The starting design was a nanobody of 119 residues, modeled against the double-stranded RNA-binding domain of ribonuclease 3 from Dehalococcoides mccartyi. The structures and the outcomes that follow were computed, not measured, so experiments might show something different. Both chains were numbered sequentially from the first residue shown, so the nanobody numbers do not follow an antibody numbering scheme.

Target sequence: DYKSRLQELIQAQLQLTPRYRITNFSGPEHNRLFIAEVYAEDRVFAEGSGRSKKEAETNAAKVALQQFEN

Starting nanobody sequence: QVQLQESGGGLVQAGGSLRLSCAASGITISLAIAAWYRQTPGKQRERIAIITTDGMTQYVDSVKGRFTISRDDAKNTMYLQMNSLIPEDTAVYYCNLRGSLRGKLENFWGRGTQVTVSS

Structure prediction before any mutation:
């Protein structure tokens, strides 16, 4: 679970709790693109995209994890 | 030291084609949301095509069916194939990457390349 893993890493390394927000969506109802940001305070760690809000948020967490696991 | 280098712009007659390239260094293009924007004098810069990390694409109506965004992950380069060009496509075209660097989401822009479509 990428969101849970990211929360553990960000809390351990930065003592922050990541939050998610949808920053854009576009396209027709049956083929909609969502873009999500994962952030804490005024720092945005990553963004992700998907065909649902949940998928976009999960993908944002996945991208952020790559930055912190390295 | 992220650098984006556009190429492929120039003068072309209406009905013609151009292929723009954006070579990226200092950031992995497949881990970023990539886009092409264009700007004409006196107007706001407009995003005309987007390709996500998982390869989903979207286009504004004015270019849909004529332009195709793509990327070559091995060359760390994205492209815009522009077919059936019309004078209204005349603009400076910019590549844009939105990606994480050192744990922070950043916007990166190229310098732009002029495309001029003559009738």
């Amino acid at each position: 679970d990428y969101k849970s893993r990211l929360q553990e890493l960000i809390q351990a390394q930065l003592q922050l709790t990541p939050r998610y927000r949808i920053t854009n969506f576009s396209g027709p109802e049956h083929n909609r693109l969502f873009i999500a940001e994962v952030y804490a305070e005024d720092r945005v760690f990553a963004e992700g995209s998907g065909r649902s809000k949940k998928e976009a948020e999960t993908n944002a967490a996945k991208v952020a994890l790559q930055q912190f696991e390295n | 030291q992220v650098q984006l280098q556009e190429s492929g712009g120039g003068l072309v007659q209406a009905g013609g084609s151009l292929r723009l390239s954006c070579a990226a260094s200092g950031i992995t293009i497949s881990l970023a949301i990539a886009a092409w924007y264009r700007q004409t004098p006196g107007k706001q810069r407009e995003r005309i095509a987007i390709i996500t990390t998982d390869g989903m694409t979207q286009y504004v109506d004015s270019v849909k069916g004529r332009f195709t965004i793509s990327r070559d992950d091995a060359k760390n380069t994205m492209y815009l194939q522009m077919n059936s060009l019309i004078p209204e496509d005349t603009a400076v075209y910019y590549c844009n990457l939105r990606g994480s660097l050192r744990g922070k989401l950043e916007n990166f822009w190229g310098r732009g390349t002029q495309v001029t479509v003559s009738s």

The nanobody sat across a mixed surface of strand, helix and loop, using all three of its CDR loops. From CDR1, Ile33 lay against target Ile35 and Glu47. From CDR2, Thr52 rested on target Leu33 and Ser49, Met56 covered target Asn31, Leu33 and Arg51, and Gln58 hydrogen-bonded to target Ser26 while touching Leu33. Asp54, also in CDR2, sat near target Glu55, one negative charge beside another. CDR3 supplied the rest. Arg98 formed salt bridges with target Glu37 and Glu47, Ser100 hydrogen-bonded to the backbone of target Phe45, and Leu105 pressed against target Glu37, Val44, Ala46 and Glu47 while its backbone paired with that of Val44. Between them, the backbones of Arg102 and Gly103 hydrogen-bonded to target Arg43 and Gln67. This design was the first reference.

The first variant carried a swap in CDR3, Gly103 to Tyr, and it was predicted to weaken binding to the target. In the reference, the backbone of Gly103 hydrogen-bonded to target Arg43 and Gln67. Tyr103 instead laid its ring against target Gln67 and Phe68, and the backbone hydrogen bonds of both residue 103 and neighboring Arg102 disappeared. The new aromatic contact probably did not repay those losses. The reference stayed as it was.

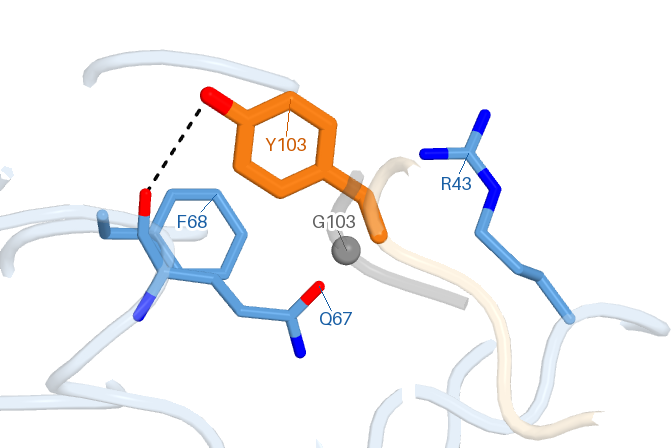
Gly103 to Tyr in close-up, with the old side chain gray, the new one orange, and target residues Arg43, Gln67 and Phe68 blue. Only one of the repeated predictions is pictured each time, with dashes for its possible hydrogen bonds; a bond that most other predictions lack is treated as absent in the text.

Next came Leu105 to Val, also in CDR3. Variant against reference, on predicted binding: advantage to the reference. Leu105 had been a broad greasy contact, touching target Glu37, Val44, Ala46 and Glu47. The placement of Val105 was too uncertain for its contacts to be read. Valine is also hydrophobic but smaller, so a likely reason is that it filled less of the space leucine had occupied. The swap was dropped.

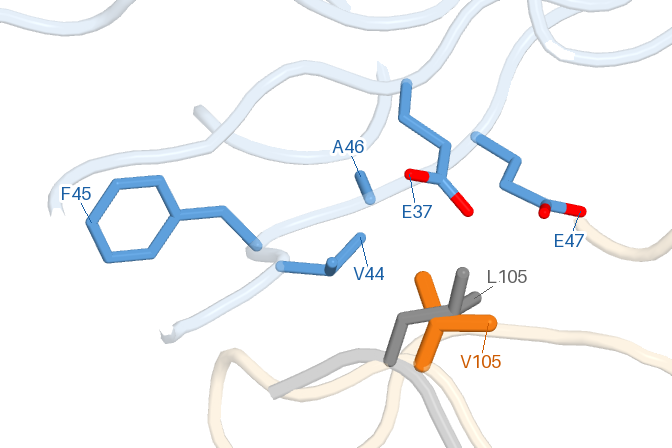
Leu105 to Val in close-up, with target residues Glu37, Val44, Phe45, Ala46 and Glu47.

In CDR1, Ile33 was changed to Ser. The binder with Ile33 to Ser was predicted to be a weaker hit than the reference. Ile33 had rested against target Ile35 and the side of Glu47. Ser33 could not be placed reliably, but serine is small and polar, and it probably gave up most of the hydrophobic contact with target Ile35. Isoleucine was kept.

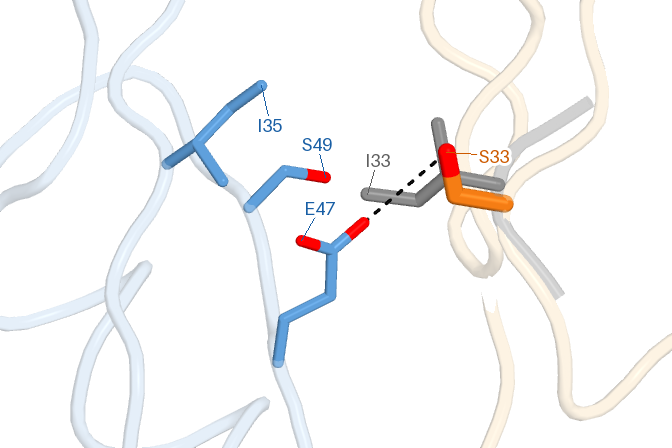
Ile33 to Ser in close-up, with target residues Ile35, Glu47 and Ser49.

The following variant combined three swaps: Met56 to Thr and Gln58 to Glu in CDR2, and Arg102 to Asn in CDR3. With all three in place, the binder was predicted to underperform the reference. The reference had Met56 against target Asn31, Leu33 and Arg51, Gln58 hydrogen-bonded to target Ser26, and the Arg102 backbone hydrogen-bonded to target Arg43 and Gln67. None of the three replacements settled into a pose that could be trusted, so the loss could not be assigned to any one of them. None was carried forward.

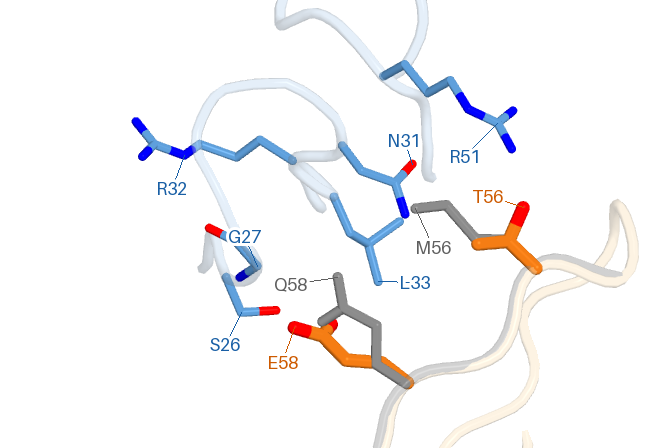
Met56 to Thr and Gln58 to Glu, with the variant laid onto the earlier design's pose, near target residues Ser26, Gly27, Asn31, Arg32, Leu33 and Arg51.

A single CDR3 swap followed, Leu101 to Asn. When it was modeled, the predicted complex with the target was destabilized. Leu101 had only grazed target Gln67, and the position of Asn101 was unclear. So slight a contact did not explain the result, and the cause was left open. Leu101 remained in the reference.

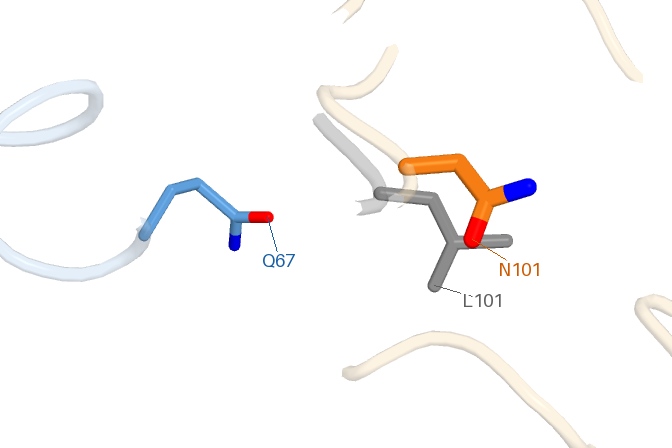
Leu101 to Asn in close-up, with target residue Gln67.

Thr52 to Tyr, in CDR2, was predicted to weaken binding to the target by a large margin. Thr52 was a compact residue resting on target Leu33 and Ser49. Tyr52 had no dependable placement. Tyrosine is far bulkier than threonine, and the likeliest reading is that this part of the interface had little room for it. Threonine stayed.

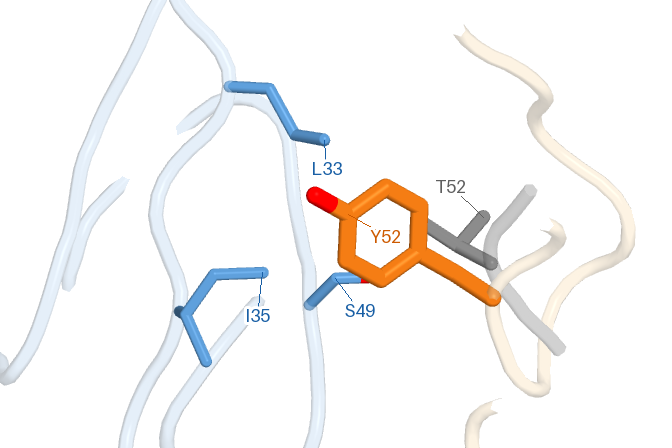
Thr52 to Tyr in close-up, with target residues Leu33, Ile35 and Ser49.

Another triple variant joined Leu31 to Met and Ile33 to Tyr in CDR1 with Gly103 to Glu in CDR3. Variant against reference, on predicted binding: a large advantage to the reference. Leu31 had made only light contact with target Val63 and Gln66, Ile33 had lain against target Ile35 and Glu47, and the Gly103 backbone had hydrogen-bonded to target Arg43 and Gln67. None of the new side chains could be located with confidence. The damage belonged to the combination, although Ile33 and Gly103 had each already done worse when replaced alone by other residues. All three swaps were set aside.

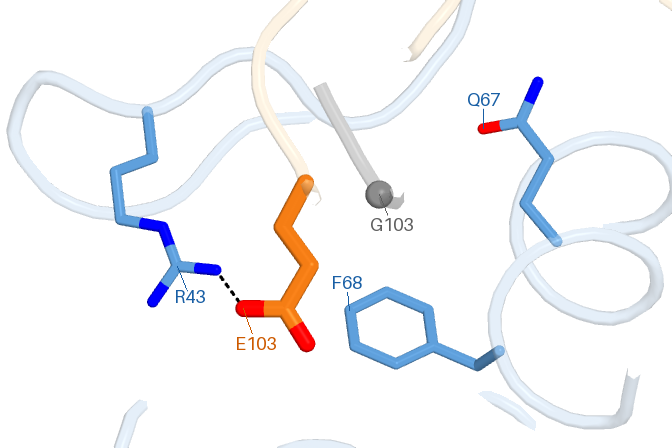
Gly103 to Glu in close-up, with target residues Arg43, Gln67 and Phe68.

Arg98 to Lys kept the positive charge in CDR3. The binder with this swap was predicted to be a weaker hit than the reference. Arg98 had formed salt bridges with both target Glu37 and target Glu47. Lys98 held on to Glu47 but no longer bridged to Glu37, and the Gly103 backbone also lost its hydrogen bond to target Gln67. Charge alone was apparently not enough, and the lost partner offers a plausible reason. Arginine was retained.

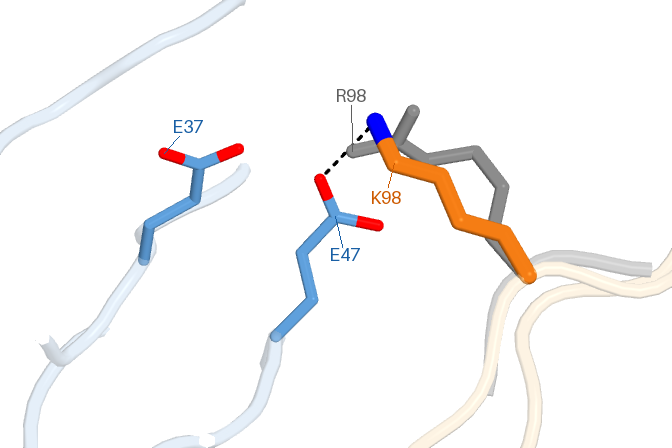
Arg98 to Lys in close-up, with target residues Glu37 and Glu47.

With Met56 to Ser in place in CDR2, the binder was predicted to underperform the reference. Met56 had covered target Asn31, Leu33 and Arg51, whereas Ser56 kept only faint contact with Leu33 and Arg51. The Gly103 backbone also lost its hydrogen bond to target Gln67. A short polar side chain probably left target Leu33 less well covered. Met56 stayed in the reference.

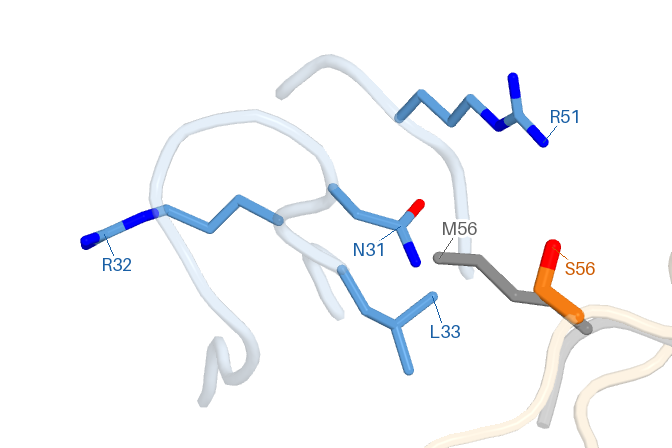
Met56 to Ser in close-up, with target residues Asn31, Arg32, Leu33 and Arg51.

In CDR3, Arg102 was replaced by Trp. When Arg102 to Trp was modeled, the predicted complex with the target was destabilized. Arg102 had contributed through its backbone, with hydrogen bonds to target Arg43 and Gln67, and not through a recorded side-chain contact. Trp102 had no reliable pose. A large ring may have disturbed that backbone arrangement, though the contacts could not confirm it. The swap was not kept.

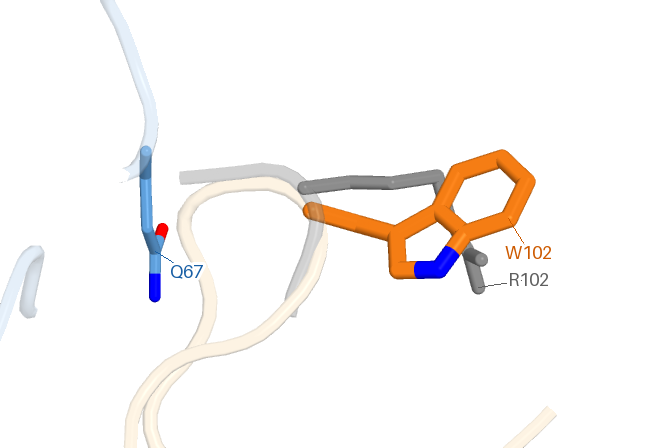
Arg102 to Trp in close-up, with target residue Gln67.

Asp54 to Glu, in CDR2, was predicted to strengthen binding to the target. Asp54 had sat near target Glu55 with no favorable contact of its own. Glu54 carried the same charge on a longer side chain, and it hydrogen-bonded to target Ser49, to the backbone of Ser49 and to Asn59, while also touching both residues. The extra length probably let the acid reach polar partners that aspartate had missed. Glu54 was carried forward, and this variant became the reference.

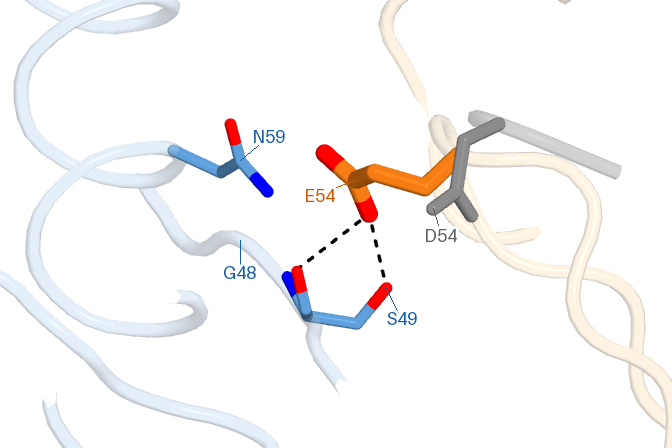
Asp54 to Glu in close-up, with target residues Gly48, Ser49 and Asn59.

On the new reference, three swaps were made together: Met56 to Gly, Gln58 to Asn and Leu105 to Ser. Variant against reference, on predicted binding: a large advantage to the reference. Met56 had been lying against target Leu33, Gly50 and Arg51. Gln58 had hydrogen-bonded to the backbones of target Ser26 and Asn31, and Leu105 had pressed against target Val44, Ala46 and Glu47. The replacements had no trustworthy positions. All three were smaller, and two hydrophobic side chains were gone, which probably hurt, but the shares could not be separated. The reference, with Glu54, was unchanged.

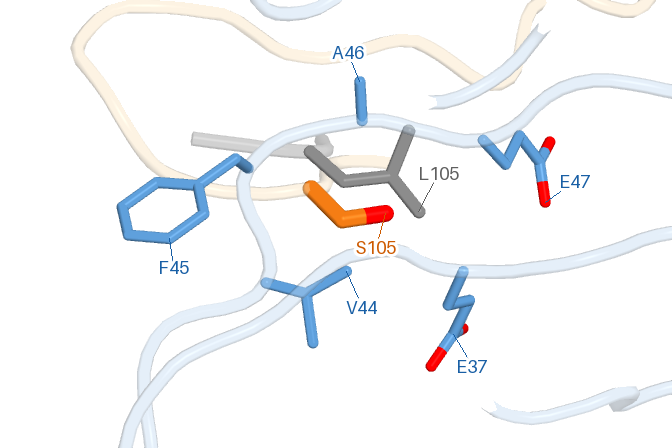
Leu105 to Ser, with the variant laid onto the earlier design's pose, near target residues Glu37, Val44, Phe45, Ala46 and Glu47.

Gln58 to Glu was then modeled by itself. The binder with this swap was predicted to be a comparable hit to the reference. Gln58 had hydrogen-bonded to the backbones of target Ser26 and Asn31 and rested on target Leu33. Glu58 kept only the contact with Leu33. Those hydrogen bonds therefore seemed to add little to the prediction, or their loss was offset in some way the contacts did not show. With no gain predicted, glutamine stayed.

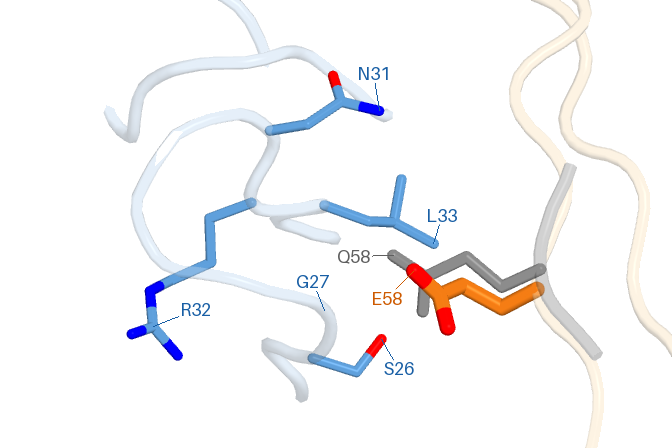
Gln58 to Glu in close-up, with target residues Ser26, Gly27, Asn31, Arg32 and Leu33.

With Ser100 to Val in place in CDR3, the binder was predicted to outperform the reference. Ser100 had hydrogen-bonded to the backbone of target Phe45 and touched target Gln67. Val100 gave up both and lay against target Val44, Phe45 and Ala46. Elsewhere the changes were mixed: the Gly103 backbone paired with that of target Val44 but lost target Arg43, the Arg102 backbone lost target Gln67, and Arg98 no longer rested against target Glu47. A hydrophobic side chain probably suited this largely nonpolar patch better than a hydroxyl. Val100 joined Glu54 in the reference.

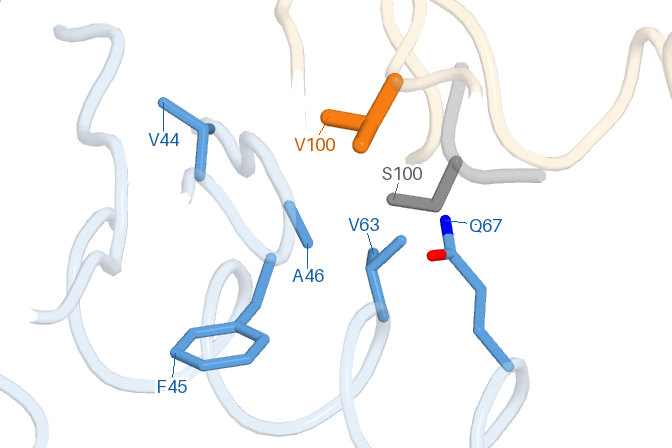
Ser100 to Val in close-up, with target residues Val44, Phe45, Ala46, Val63 and Gln67.

Gln58 to Glu came up again, now on the reference carrying Glu54 and Val100. When it was modeled there, the predicted complex with the target was unaffected. Gln58 had hydrogen-bonded to target Ser26 and to the backbones of Ser26 and Asn31, beside its contact with Leu33. Glu58 kept a hydrogen bond to Ser26 and still touched Leu33. Either polar side chain seemed tolerable here, in keeping with the earlier tie. Glutamine remained.

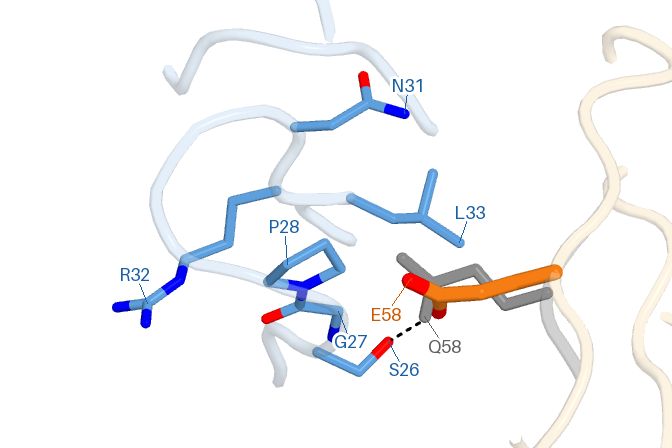
Gln58 to Glu in close-up, with target residues Ser26, Gly27, Pro28, Asn31, Arg32 and Leu33.

A further variant combined Leu31 to Phe, Thr52 to Ile and Leu105 to Ser, and together they were predicted to weaken binding to the target. Phe31 kept the contacts of Leu31 with target Val63 and Gln66 and added Gln67. Ile52 still lay against target Leu33 and Ser49 but lost threonine's hydrogen bond to Ser49. Ser105 exchanged a hydrophobic contact with target Glu47 for hydrogen bonds to Glu37 and Glu47. Glu54 also shifted, gaining a salt bridge with target Lys62 but losing its hydrogen bond to the backbone of Ser49. The contacts pointed both ways, and no single swap could be blamed. None was kept.

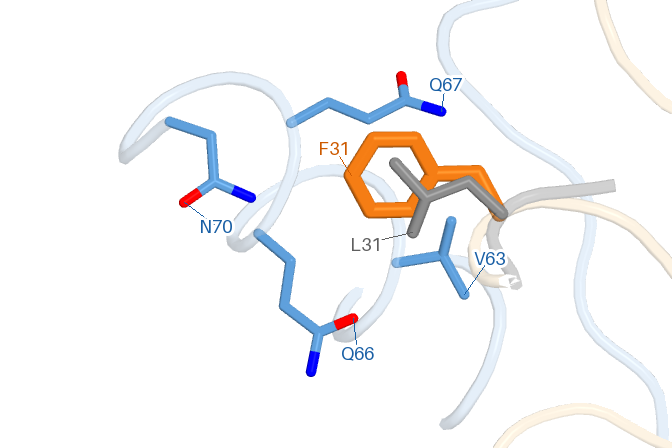
Leu31 to Phe in close-up, with target residues Val63, Gln66, Gln67 and Asn70.

Glu54 to Asp restored the starting residue at that position within the improved reference. Variant against reference, on predicted binding: a large advantage to the reference. Glu54 had lain against target Gly48, Ser49 and Asn59 and hydrogen-bonded to Ser49 and its backbone. Asp54 kept only a hydrogen bond to Asn59 and again sat near the like charge of target Glu55. The shorter acid probably could not hold the Ser49 contacts, which agreed with the earlier swap in the other direction. Glu54 stayed.

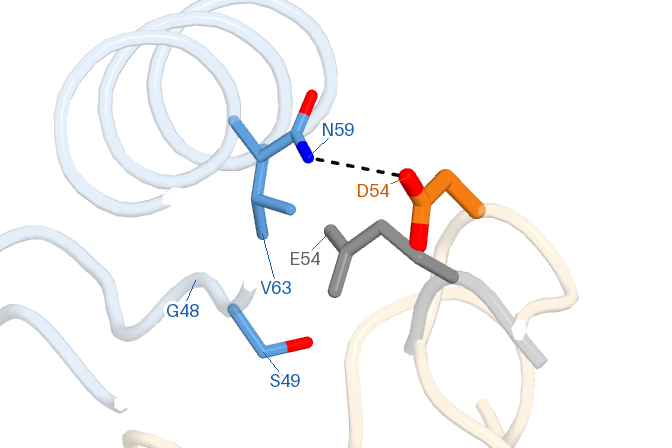
Glu54 to Asp in close-up, with target residues Gly48, Ser49, Asn59 and Val63.

Three mild-looking swaps came next: Thr52 to Ser, Thr53 to Val and Lys104 to Gln. The binder with all three was predicted to be a far weaker hit than the reference. Ser52 kept the hydrogen bond to target Ser49 but lost the contact with Leu33. Val53 rested on target Val63 just as Thr53 had, and residue 104 stayed at the margin, near target Val44. These small differences did not account for so large a drop, and the swaps were not separated. The reference was unchanged.

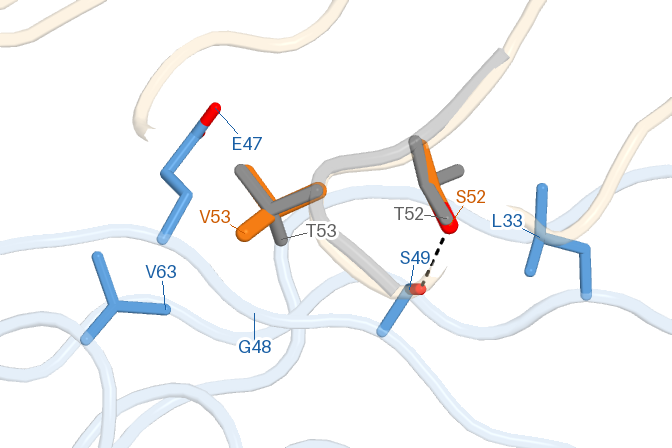
Thr52 to Ser and Thr53 to Val in close-up, with target residues Leu33, Glu47, Gly48, Ser49 and Val63.

The next variant brought together Leu31 to Tyr, Met56 to Phe and Gln58 to Glu. With these in place, the binder was predicted to outperform the reference. Tyr31 kept the contacts with target Val63 and Gln66, added Gln67, and hydrogen-bonded to Asn70 and the backbone of Gln66. Phe56 covered target Leu33, Ser49 and Gly50 as methionine had, and reached Arg51 as well. Glu58 kept its hydrogen bond to target Ser26 and its contact with Leu33, while Thr52 lost its own contact with Leu33. The larger aromatic side chains probably helped, but the gain belonged to the set. All three swaps were carried forward.

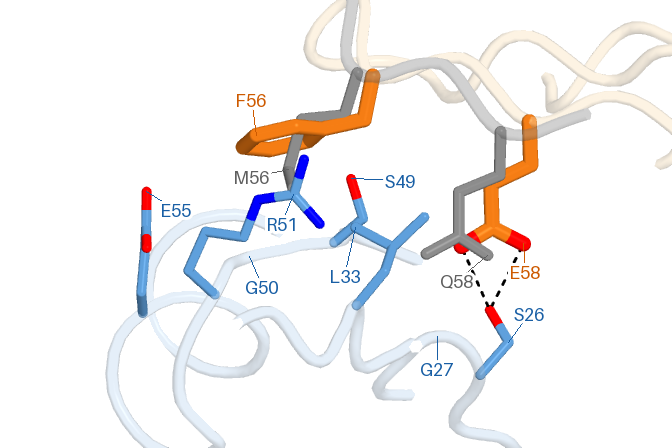
Met56 to Phe and Gln58 to Glu in close-up, with target residues Ser26, Gly27, Leu33, Ser49, Gly50, Arg51 and Glu55.

That variant was the last one modeled and the best overall. It carried Tyr31, Glu54, Phe56, Glu58 and Val100, and it was predicted to be far better than the starting design, with moderate confidence in its modeled interface.

Final nanobody sequence: QVQLQESGGGLVQAGGSLRLSCAASGITISYAIAAWYRQTPGKQRERIAIITTEGFTEYVDSVKGRFTISRDDAKNTMYLQMNSLIPEDTAVYYCNLRGVLRGKLENFWGRGTQVTVSS

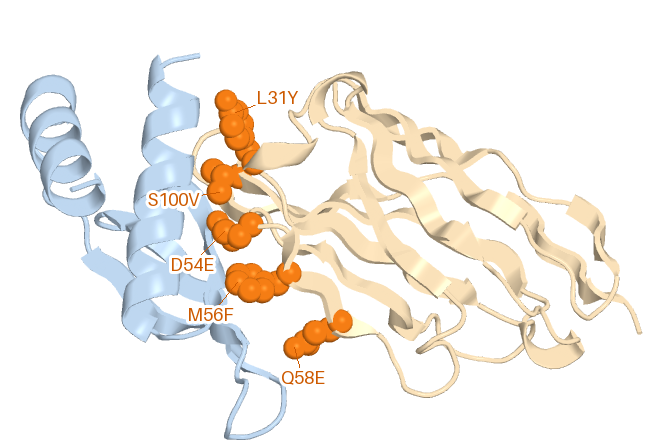
The whole final complex, with the target pale blue, the binder pale orange, and the side chains that differ from the start as orange spheres.

Taken together, the predictions favored a binder that matched a hydrophobic strand surface with compact greasy side chains and met the polar rim with side chains long enough to reach it. In CDR3, position 100 favored a small hydrophobic residue against target Val44 and Phe45. Position 105 favored leucine: valine alone did worse, and serine appeared only in combinations that lost. Position 98 favored arginine over lysine, facing target Glu47 and, at the start, Glu37 too. Bulk was best avoided at positions 102 and 103, where tryptophan and tyrosine each did worse alone and where the backbone made the recorded contacts.

In CDR2, position 54 gave the clearest lesson, because it was modeled in both directions: glutamate, which reached target Ser49, was favored over the shorter aspartate. Position 52 favored threonine. Tyrosine alone was much worse there, while isoleucine and serine were seen only in losing combinations. Position 56 favored a large hydrophobic side chain over target Leu33. Serine alone did worse, and phenylalanine was part of a winning set, though its own share was never isolated. Position 58 accepted either glutamine or glutamate beside target Ser26 and Leu33.

In CDR1, position 33 favored isoleucine against target Ile35, and polar serine was best avoided. Tyrosine at position 31 looked promising beside target Val63, Gln66 and Asn70, but it too came only as part of a set. The loss on replacing Leu101 remained unexplained, so the predictions simply favored leaving that residue alone.